# Substitutions in a minibinder against an Mth938-like domain-containing protein

Target, an Mth938-like domain-containing protein: MIEHYSFGRIVIDGKEYTKDLIIYPDKIRANWWRKEGHKLHIEDIKEVLEYKPEILIVGTGYSGFMEVPKQVKEEIEKRNIKLIVEKTKEACKIYNQLYKKHKVVAALHLTC

Starting minibinder, 67 residues: SVFEADERFFEEMLRIVEEYAERDEEPDFRRLVEEVAREIPVSEEFKRRAVSDHEHYYRLLMRKKAQ

Backbone model:
Amino acid sequence: MIEHYSFGRIVIDGKEYTKDLIIYPDKIRANWWRKEGHKLHIEDIKEVLEYKPEILIVGTGYSGFMEVPKQVKEEIEKRNIKLIVEKTKEACKIYNQLYKKHKVVAALHLTC
Amino acid sequence: SVFEADERFFEEMLRIVEEYAERDEEPDFRRLVEEVAREIPVSEEFKRRAVSDHEHYYRLLMRKKAQ
């Protein structure tokens, strides 16, 4: 459960993270690295695609600076993954609503 | 805290960049970051990233206006 999110800081199950991350049902991949800081590439989520979640939530940052291109959305959806793209604060709320009921992965950008 | 200063800096930069975009005027992003940093001190690393981050934001705003 995500307990808190603010600019550059997230608390999950009592543990604080200050870098971008991916939340899986059974683990957290801390220090999530991307090819481009402001654009999601399919290569950035290769592990997620192999995991085959029911739902992928993408948090685009505090003010939504990270773009998710149309072709990337289409590639995700071709794999029968429901994609939710929101600013990270809203992404956290949606994650907390869904993670107990669905196989959910959340890829979260925490800052700009 | 460090995060509070970074957030304040980020919020001020957003406000200023939005004003420039509204006027169809492109700022000197390096100069702008240094000016805001005098009022809201942040690390040198954060300042360097802020230049490219806010230039990117300006481009997003201008693209959206063109639609």

The site consists mostly of target loops. On binder helix 1, F10 lies among target F7, Y62, S63, F65 and C112, while E7 and E11 hydrogen bond to target Y62. Binder helix 3 meets target H38, F65 and E67. All structures and effects here are computed, not measured, and each effect rests on a model's rating of the predicted interface.

Each mutant is built on and compared with the reference, the best design so far, which is initially the starting design.

## Mutant 1: F to Y at position 46, H to F at position 56

On helix 3, binder F46 rests against target F7. Binder H56 touches target H38 and E67 and hydrogen bonds to the backbone of target F65. The pair is predicted to weaken binding, and no reliable pose emerges. A phenylalanine side chain cannot make that hydrogen bond, which may matter, though the added hydroxyl at 46 could also contribute.

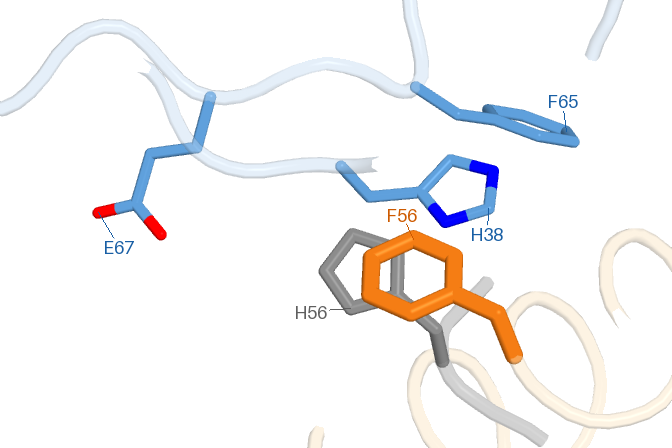
H to F at position 56, with the old side chain in gray, the new one in orange, and target H38, F65 and E67 in blue. In every panel, a dashed line is a polar contact in that particular model; the discussion ignores those that don't recur across predictions.

## Mutant 2: R to Y at position 63

Binder R63, late in helix 3, forms a salt bridge with target E67. Tyrosine here weakens predicted binding. The complex cannot be modelled with confidence, but loss of the charge pair is the likely cause.

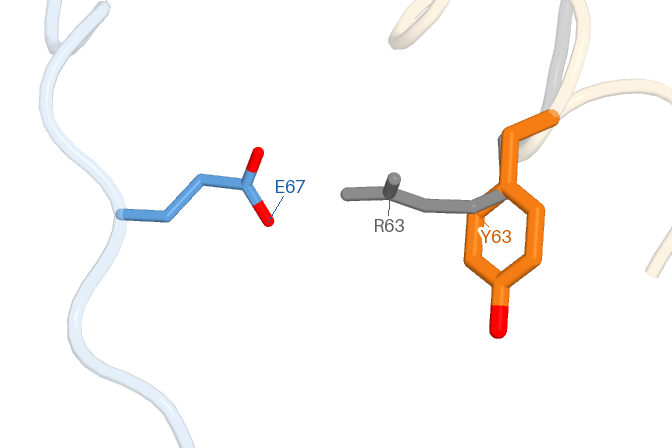
R to Y at position 63, overlaid on the reference pose beside target E67.

## Mutant 3: E to D at position 7

Binder E7 lies against target F7 and Y62 and hydrogen bonds to the latter. The substitution is predicted to weaken binding, and the pose is uncertain. Aspartate keeps the charge but is one methylene shorter, which suggests that reach matters here.

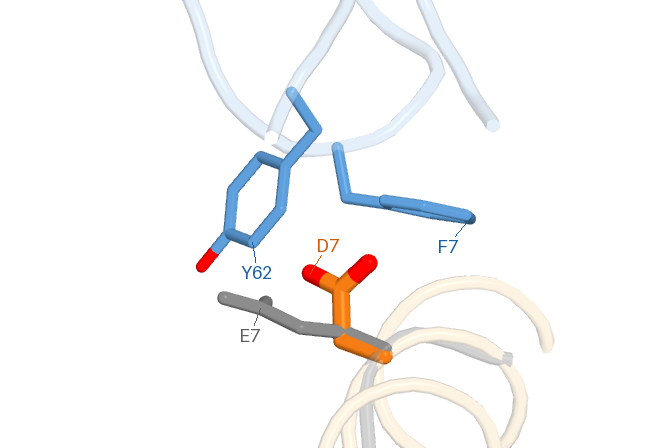
E to D at position 7, overlaid on the reference pose with target F7 and Y62.

## Mutant 4: D to N at position 6, A to Q at position 50

Binder D6, on helix 1, touches target F7, while A50, on helix 3, has no consistent target contact. Together the substitutions are predicted to strengthen binding, and this mutant becomes the reference.

Binder N6 stays on target F7, Q50 grazes target C112, and binder F3 gains contact with target R9. A neutral amide may suit the aromatic neighbor better than a carboxylate, but neither substitution is tested alone.

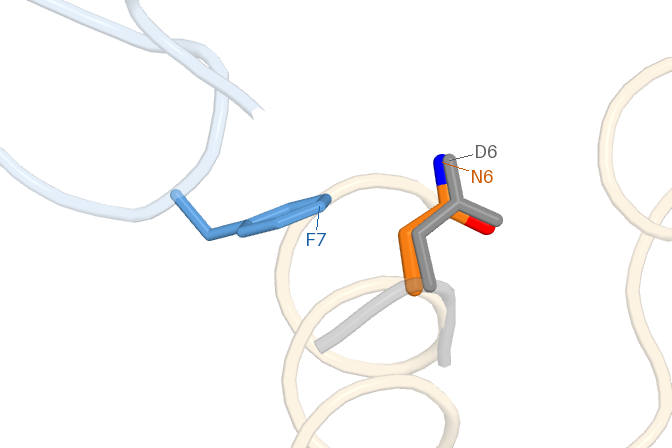
D to N at position 6, next to target F7.

## Mutant 5: L to Y at position 14, R to H at position 63

Binder L14, on helix 1, contacts target S63 and F65, and binder R63 pairs with target E67. Predicted binding weakens. Y14 keeps the leucine's partners, but H63 has no lasting contact and binder L60 also leaves target E67. The loss therefore seems to lie on helix 3, in line with mutant 2.

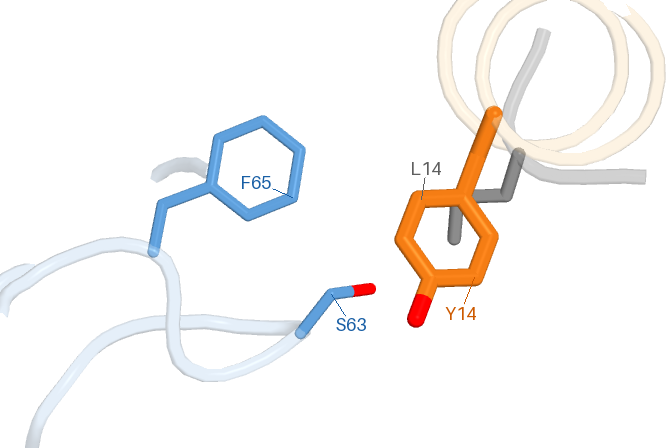
L to Y at position 14, with target S63 and F65.

## Mutant 6: F to L at position 10, E to D at position 11

Binder F10 sits among target F7, Y62, S63, F65 and C112, and binder E11 both touches and hydrogen bonds to target Y62. This mutant is predicted to weaken binding greatly and has no dependable pose. Removing a ring from the aromatic cluster and shortening its neighbor could each be costly.

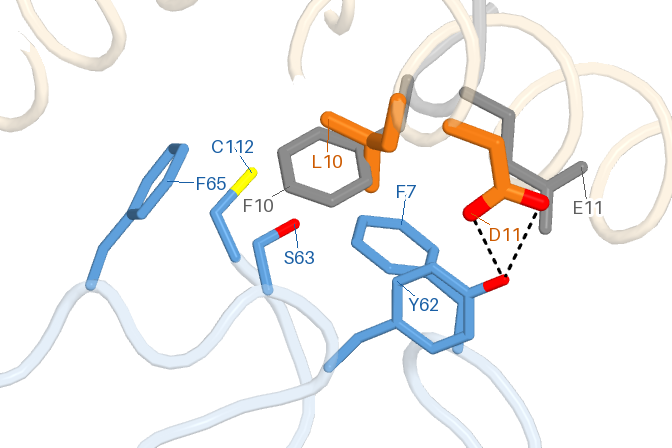
F to L at position 10 and E to D at position 11, with target F7, Y62, S63, F65 and C112.

## Mutant 7: E to Y at position 11, D to M at position 53

Binder E11 hydrogen bonds to target Y62. Binder D53, on helix 3, hydrogen bonds to target H38 and also contacts target F65 and C112. Binding is predicted to be much weaker, and the binder cannot be placed reliably. Both hydrogen bonds may be lost, but the two effects cannot be separated.

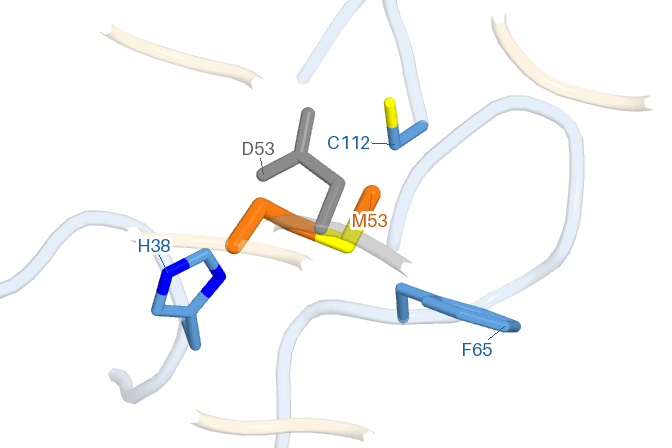
D to M at position 53, with target H38, F65 and C112.

## Mutant 8: D to Q at position 53, R to Q at position 63

Binder D53 and R63 make polar links to target H38 and E67, respectively. The two glutamines are predicted to weaken binding. Q53 remains against target F65 and C112 but loses target H38, and Q63 makes no steady contact. Binder L14 and L60 also lose target S63 and E67, respectively. The likely cost is giving up both links with no new packing in return.

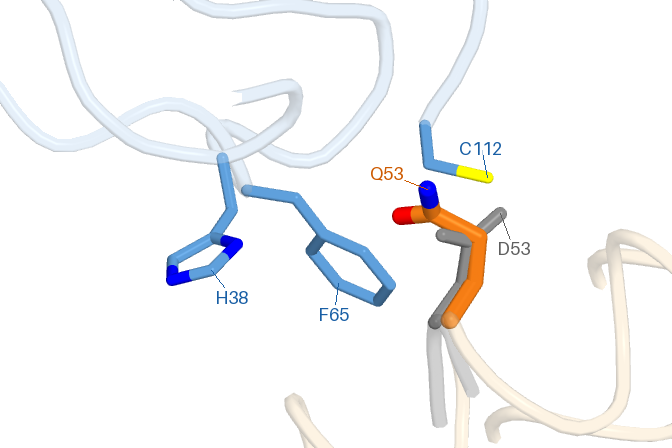
D to Q at position 53, with target H38, F65 and C112.

## Mutant 9: D to W at position 53, H to Y at position 56

Binder D53 hydrogen bonds to target H38. Binder H56 touches target H38, F65 and E67 and bonds to the target F65 backbone. The pair strengthens predicted binding, and both substitutions enter the reference.

W53 gives up target H38 and lies against target F7, T111 and C112. Y56 keeps the backbone bond, though it and binder L60 lose target E67. The broad indole may bury enough surface to offset these losses, but the tyrosine could share the credit.

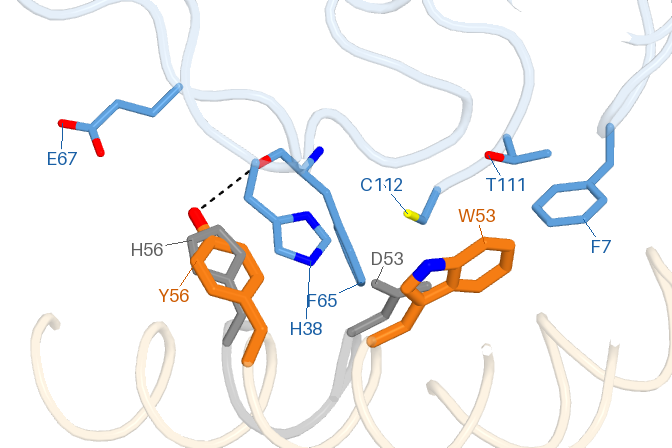
D to W at position 53 and H to Y at position 56, with target F7, H38, F65, E67, T111 and C112.

## Mutant 10: F to M at position 10

Binder F10 still contacts target F7, Y62, S63, F65 and C112. Methionine is predicted to weaken binding sharply. M10 reaches only target F7, binder W53 loses target T111, and binder Y56 loses its backbone bond. A flexible hydrophobic chain apparently cannot fill this space as a flat ring does.

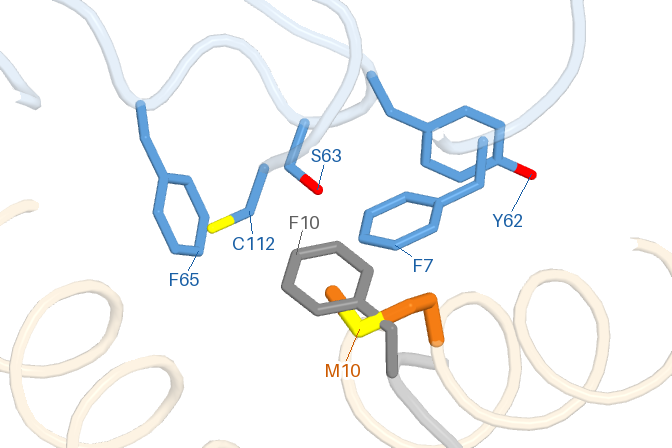
F to M at position 10, with target F7, Y62, S63, F65 and C112.

## Mutant 11: E to L at position 11, F to I at position 46

Binder E11 hydrogen bonds to target Y62, and binder F46 leans on target F7. The prediction is a large weakening of binding. L11 touches target Y62 without the bond, and I46 has no stable contact. Binder W53 trades target F7 and T111 for target F65 and a bond to the target C112 backbone, while Y56 loses its own backbone bond. Either substitution could be responsible, although mutants 6 and 7 also replace E11 and fare as poorly.

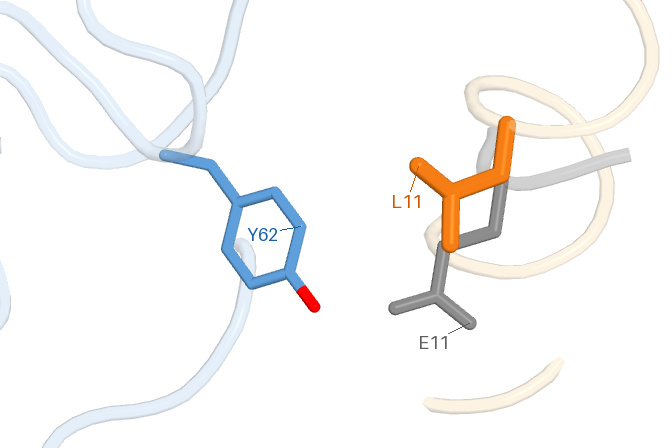
E to L at position 11, beside target Y62.

## Mutant 12: E to D at position 4, F to Y at position 10

Binder E4, on helix 1, has no regular target partner, whereas F10 occupies the aromatic cluster. Predicted binding weakens greatly. Y10 hydrogen bonds to target S63 but loses target F65, as does binder L14. Binder N6 and W53 both lose target F7. The hydroxyl may make the side chain too long for the space, though an effect of D4 is not excluded.

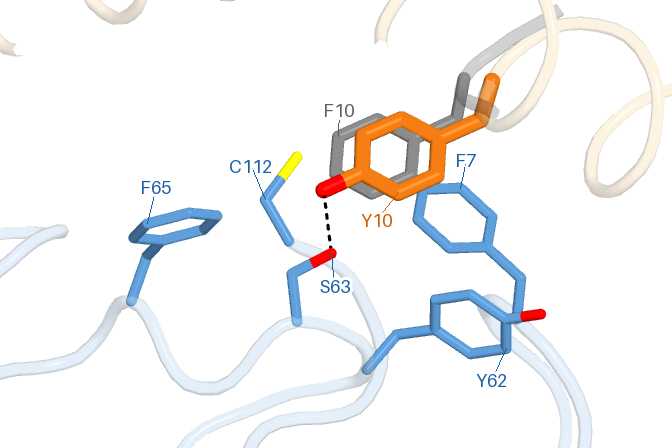
F to Y at position 10, with target F7, Y62, S63, F65 and C112.

## Mutant 13: F to H at position 10

Binder F10 touches the polar target S63 as well as target F7, Y62, F65 and C112. Histidine is predicted to strengthen binding and is carried forward.

H10 hydrogen bonds to target S63 while keeping the other partners. Binder E7 gains a bond to the target F7 backbone, L14 regains target S63, and W53 adds target F65. A compact polar ring seems able to satisfy the serine without disturbing the surrounding packing.

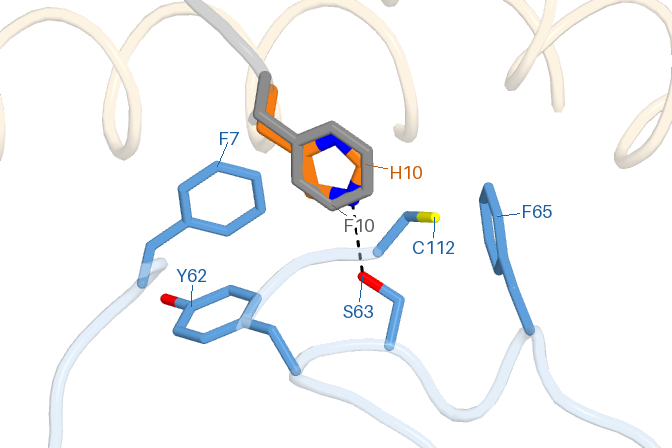
F to H at position 10, with target F7, Y62, S63, F65 and C112.

## Mutant 14: L to K at position 14, Y to H at position 56

Binder L14 lies on target S63 and F65. Binder Y56 contacts target H38 and F65 and bonds to the latter's backbone. The combination is predicted to strengthen binding and becomes the reference, returning position 56 to histidine.

K14 keeps the leucine's contacts, presumably through its aliphatic stem, and H56 keeps target H38 and the backbone bond. Binder S52 now hydrogen bonds to target H38, while W53 exchanges target F7 and T111 for target G37 and M66. The smaller ring at 56 may let helix 3 settle differently, but its effect is not isolated from that of K14.

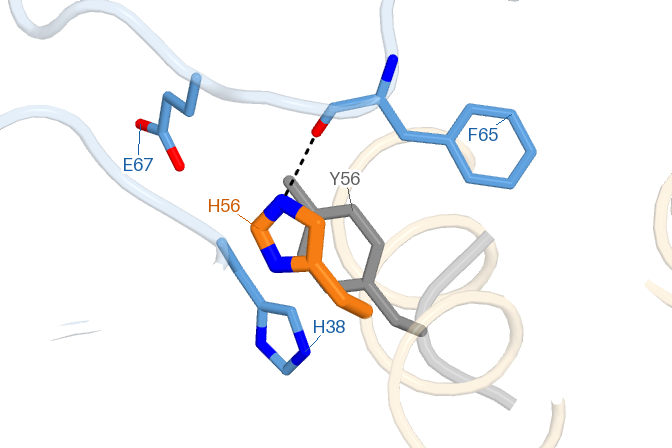
Y to H at position 56, with target H38, F65 and E67.

## Mutant 15: N to V at position 6, H to N at position 56

Binder N6 touches target F7, and H56 bridges target H38 and the target F65 backbone. Binding is predicted to weaken markedly. Neither new residue holds a contact and the pose shifts, separating binder F3, F46 and S52 from target G8, F7 and H38, respectively. Asparagine may lack the histidine's reach, and β-branched valine generally suits helices poorly.

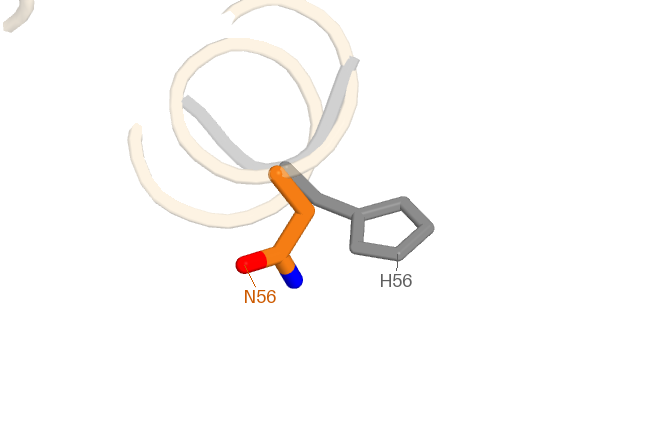
H to N at position 56, with the old binder overlaid on the new pose and no target residue near enough to draw.

## Mutant 16: E to K at position 7, F to L at position 46

Binder E7 touches target F7 and Y62, bonding to the latter, and binder F46 touches target F7. Predicted binding is essentially unchanged, so the reference stays. K7 keeps the packing without the hydrogen bond, and L46 loses steady contact. Unless the effects cancel, both lost interactions look dispensable. Taken with mutant 3, this suggests that length matters more than charge at position 7.

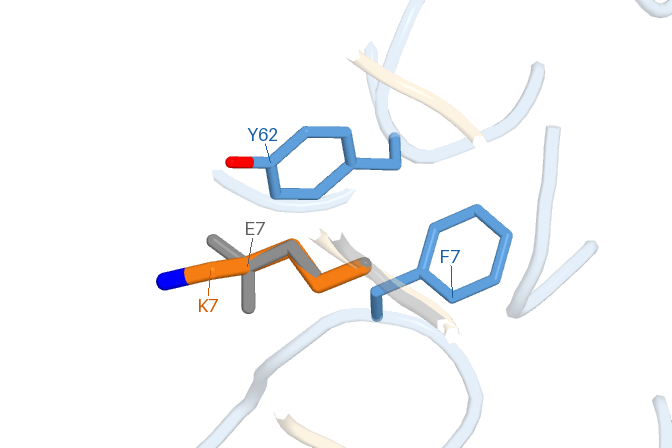
E to K at position 7, with target F7 and Y62.

## Mutant 17: H to R at position 10

Binder H10 fills the aromatic cluster and bonds to target S63. Arginine is predicted to weaken binding severely, leaving no trustworthy pose. It can donate hydrogen bonds, but its length and charge probably do not suit this largely nonpolar spot.

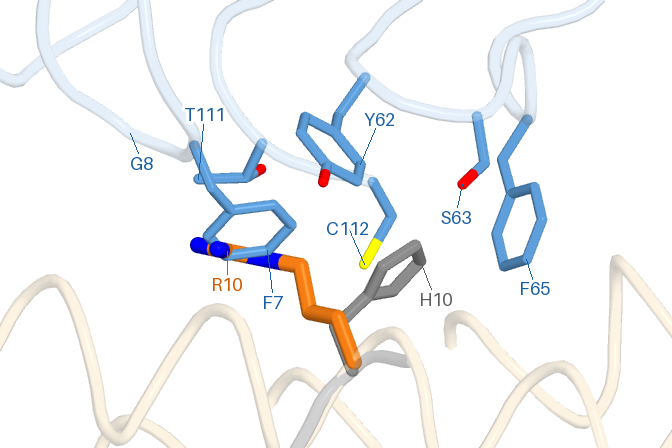
H to R at position 10, overlaid on the reference pose with target F7, G8, Y62, S63, F65, T111 and C112.

## Mutant 18: S to Q at position 52, H to T at position 56

On helix 3, binder S52 hydrogen bonds to target H38, while H56 rests on that same residue and bonds to the target F65 backbone. The pair greatly weakens predicted binding, and the pose is unresolved. Glutamine may be too long to replace the serine, or threonine too short to replace the histidine.

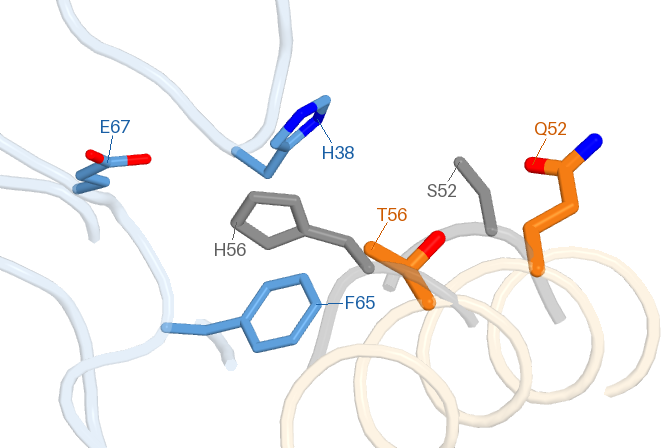
S to Q at position 52 and H to T at position 56, with target H38, F65 and E67.

## The resulting design and what the target favors

The best design in the series is mutant 14: SVFEANERFHEEMKRIVEEYAERDEEPDFRRLVEEVAREIPVSEEFKRRQVSWHEHYYRLLMRKKAQ

It differs from the start by N6, H10, K14, Q50 and W53. It is predicted to bind much more strongly, and its interface is modelled with confidence.

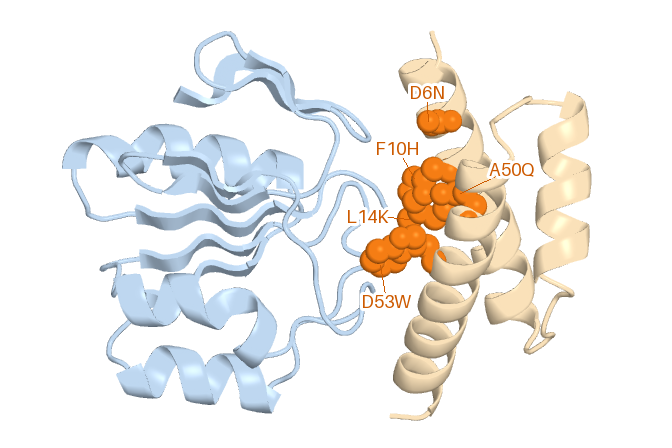
The whole final complex, with the target in pale blue, the binder in pale orange, and side chains that differ from the start as orange spheres.

On binder helix 1, the predictions favor a compact ring at position 10, among target F7, Y62 and F65. Histidine, which also bonds to target S63, does best and is the only gain traced to a single substitution. They also favor a long side chain at 7 and, on evidence from paired substitutions, glutamate at 11, both against target Y62.

On binder helix 3, the favored design has tryptophan at 53, covering target G37, H38, F65, M66, H109 and C112. Around it, serine at 52 bonds to target H38, a hydrogen-bonding ring at 56 reaches the target F65 backbone, and arginine at 63 pairs with target E67. Binder N6, K14, Q50 and W53 each arrive with another substitution, so their individual value is uncertain.

The predictions disfavor non-aromatic side chains, and probably tyrosine, at binder position 10, as well as aspartate at 7 and loss of the positive charge at 63. With less certainty, they also argue against replacing E11 or putting phenylalanine, asparagine or threonine at 56.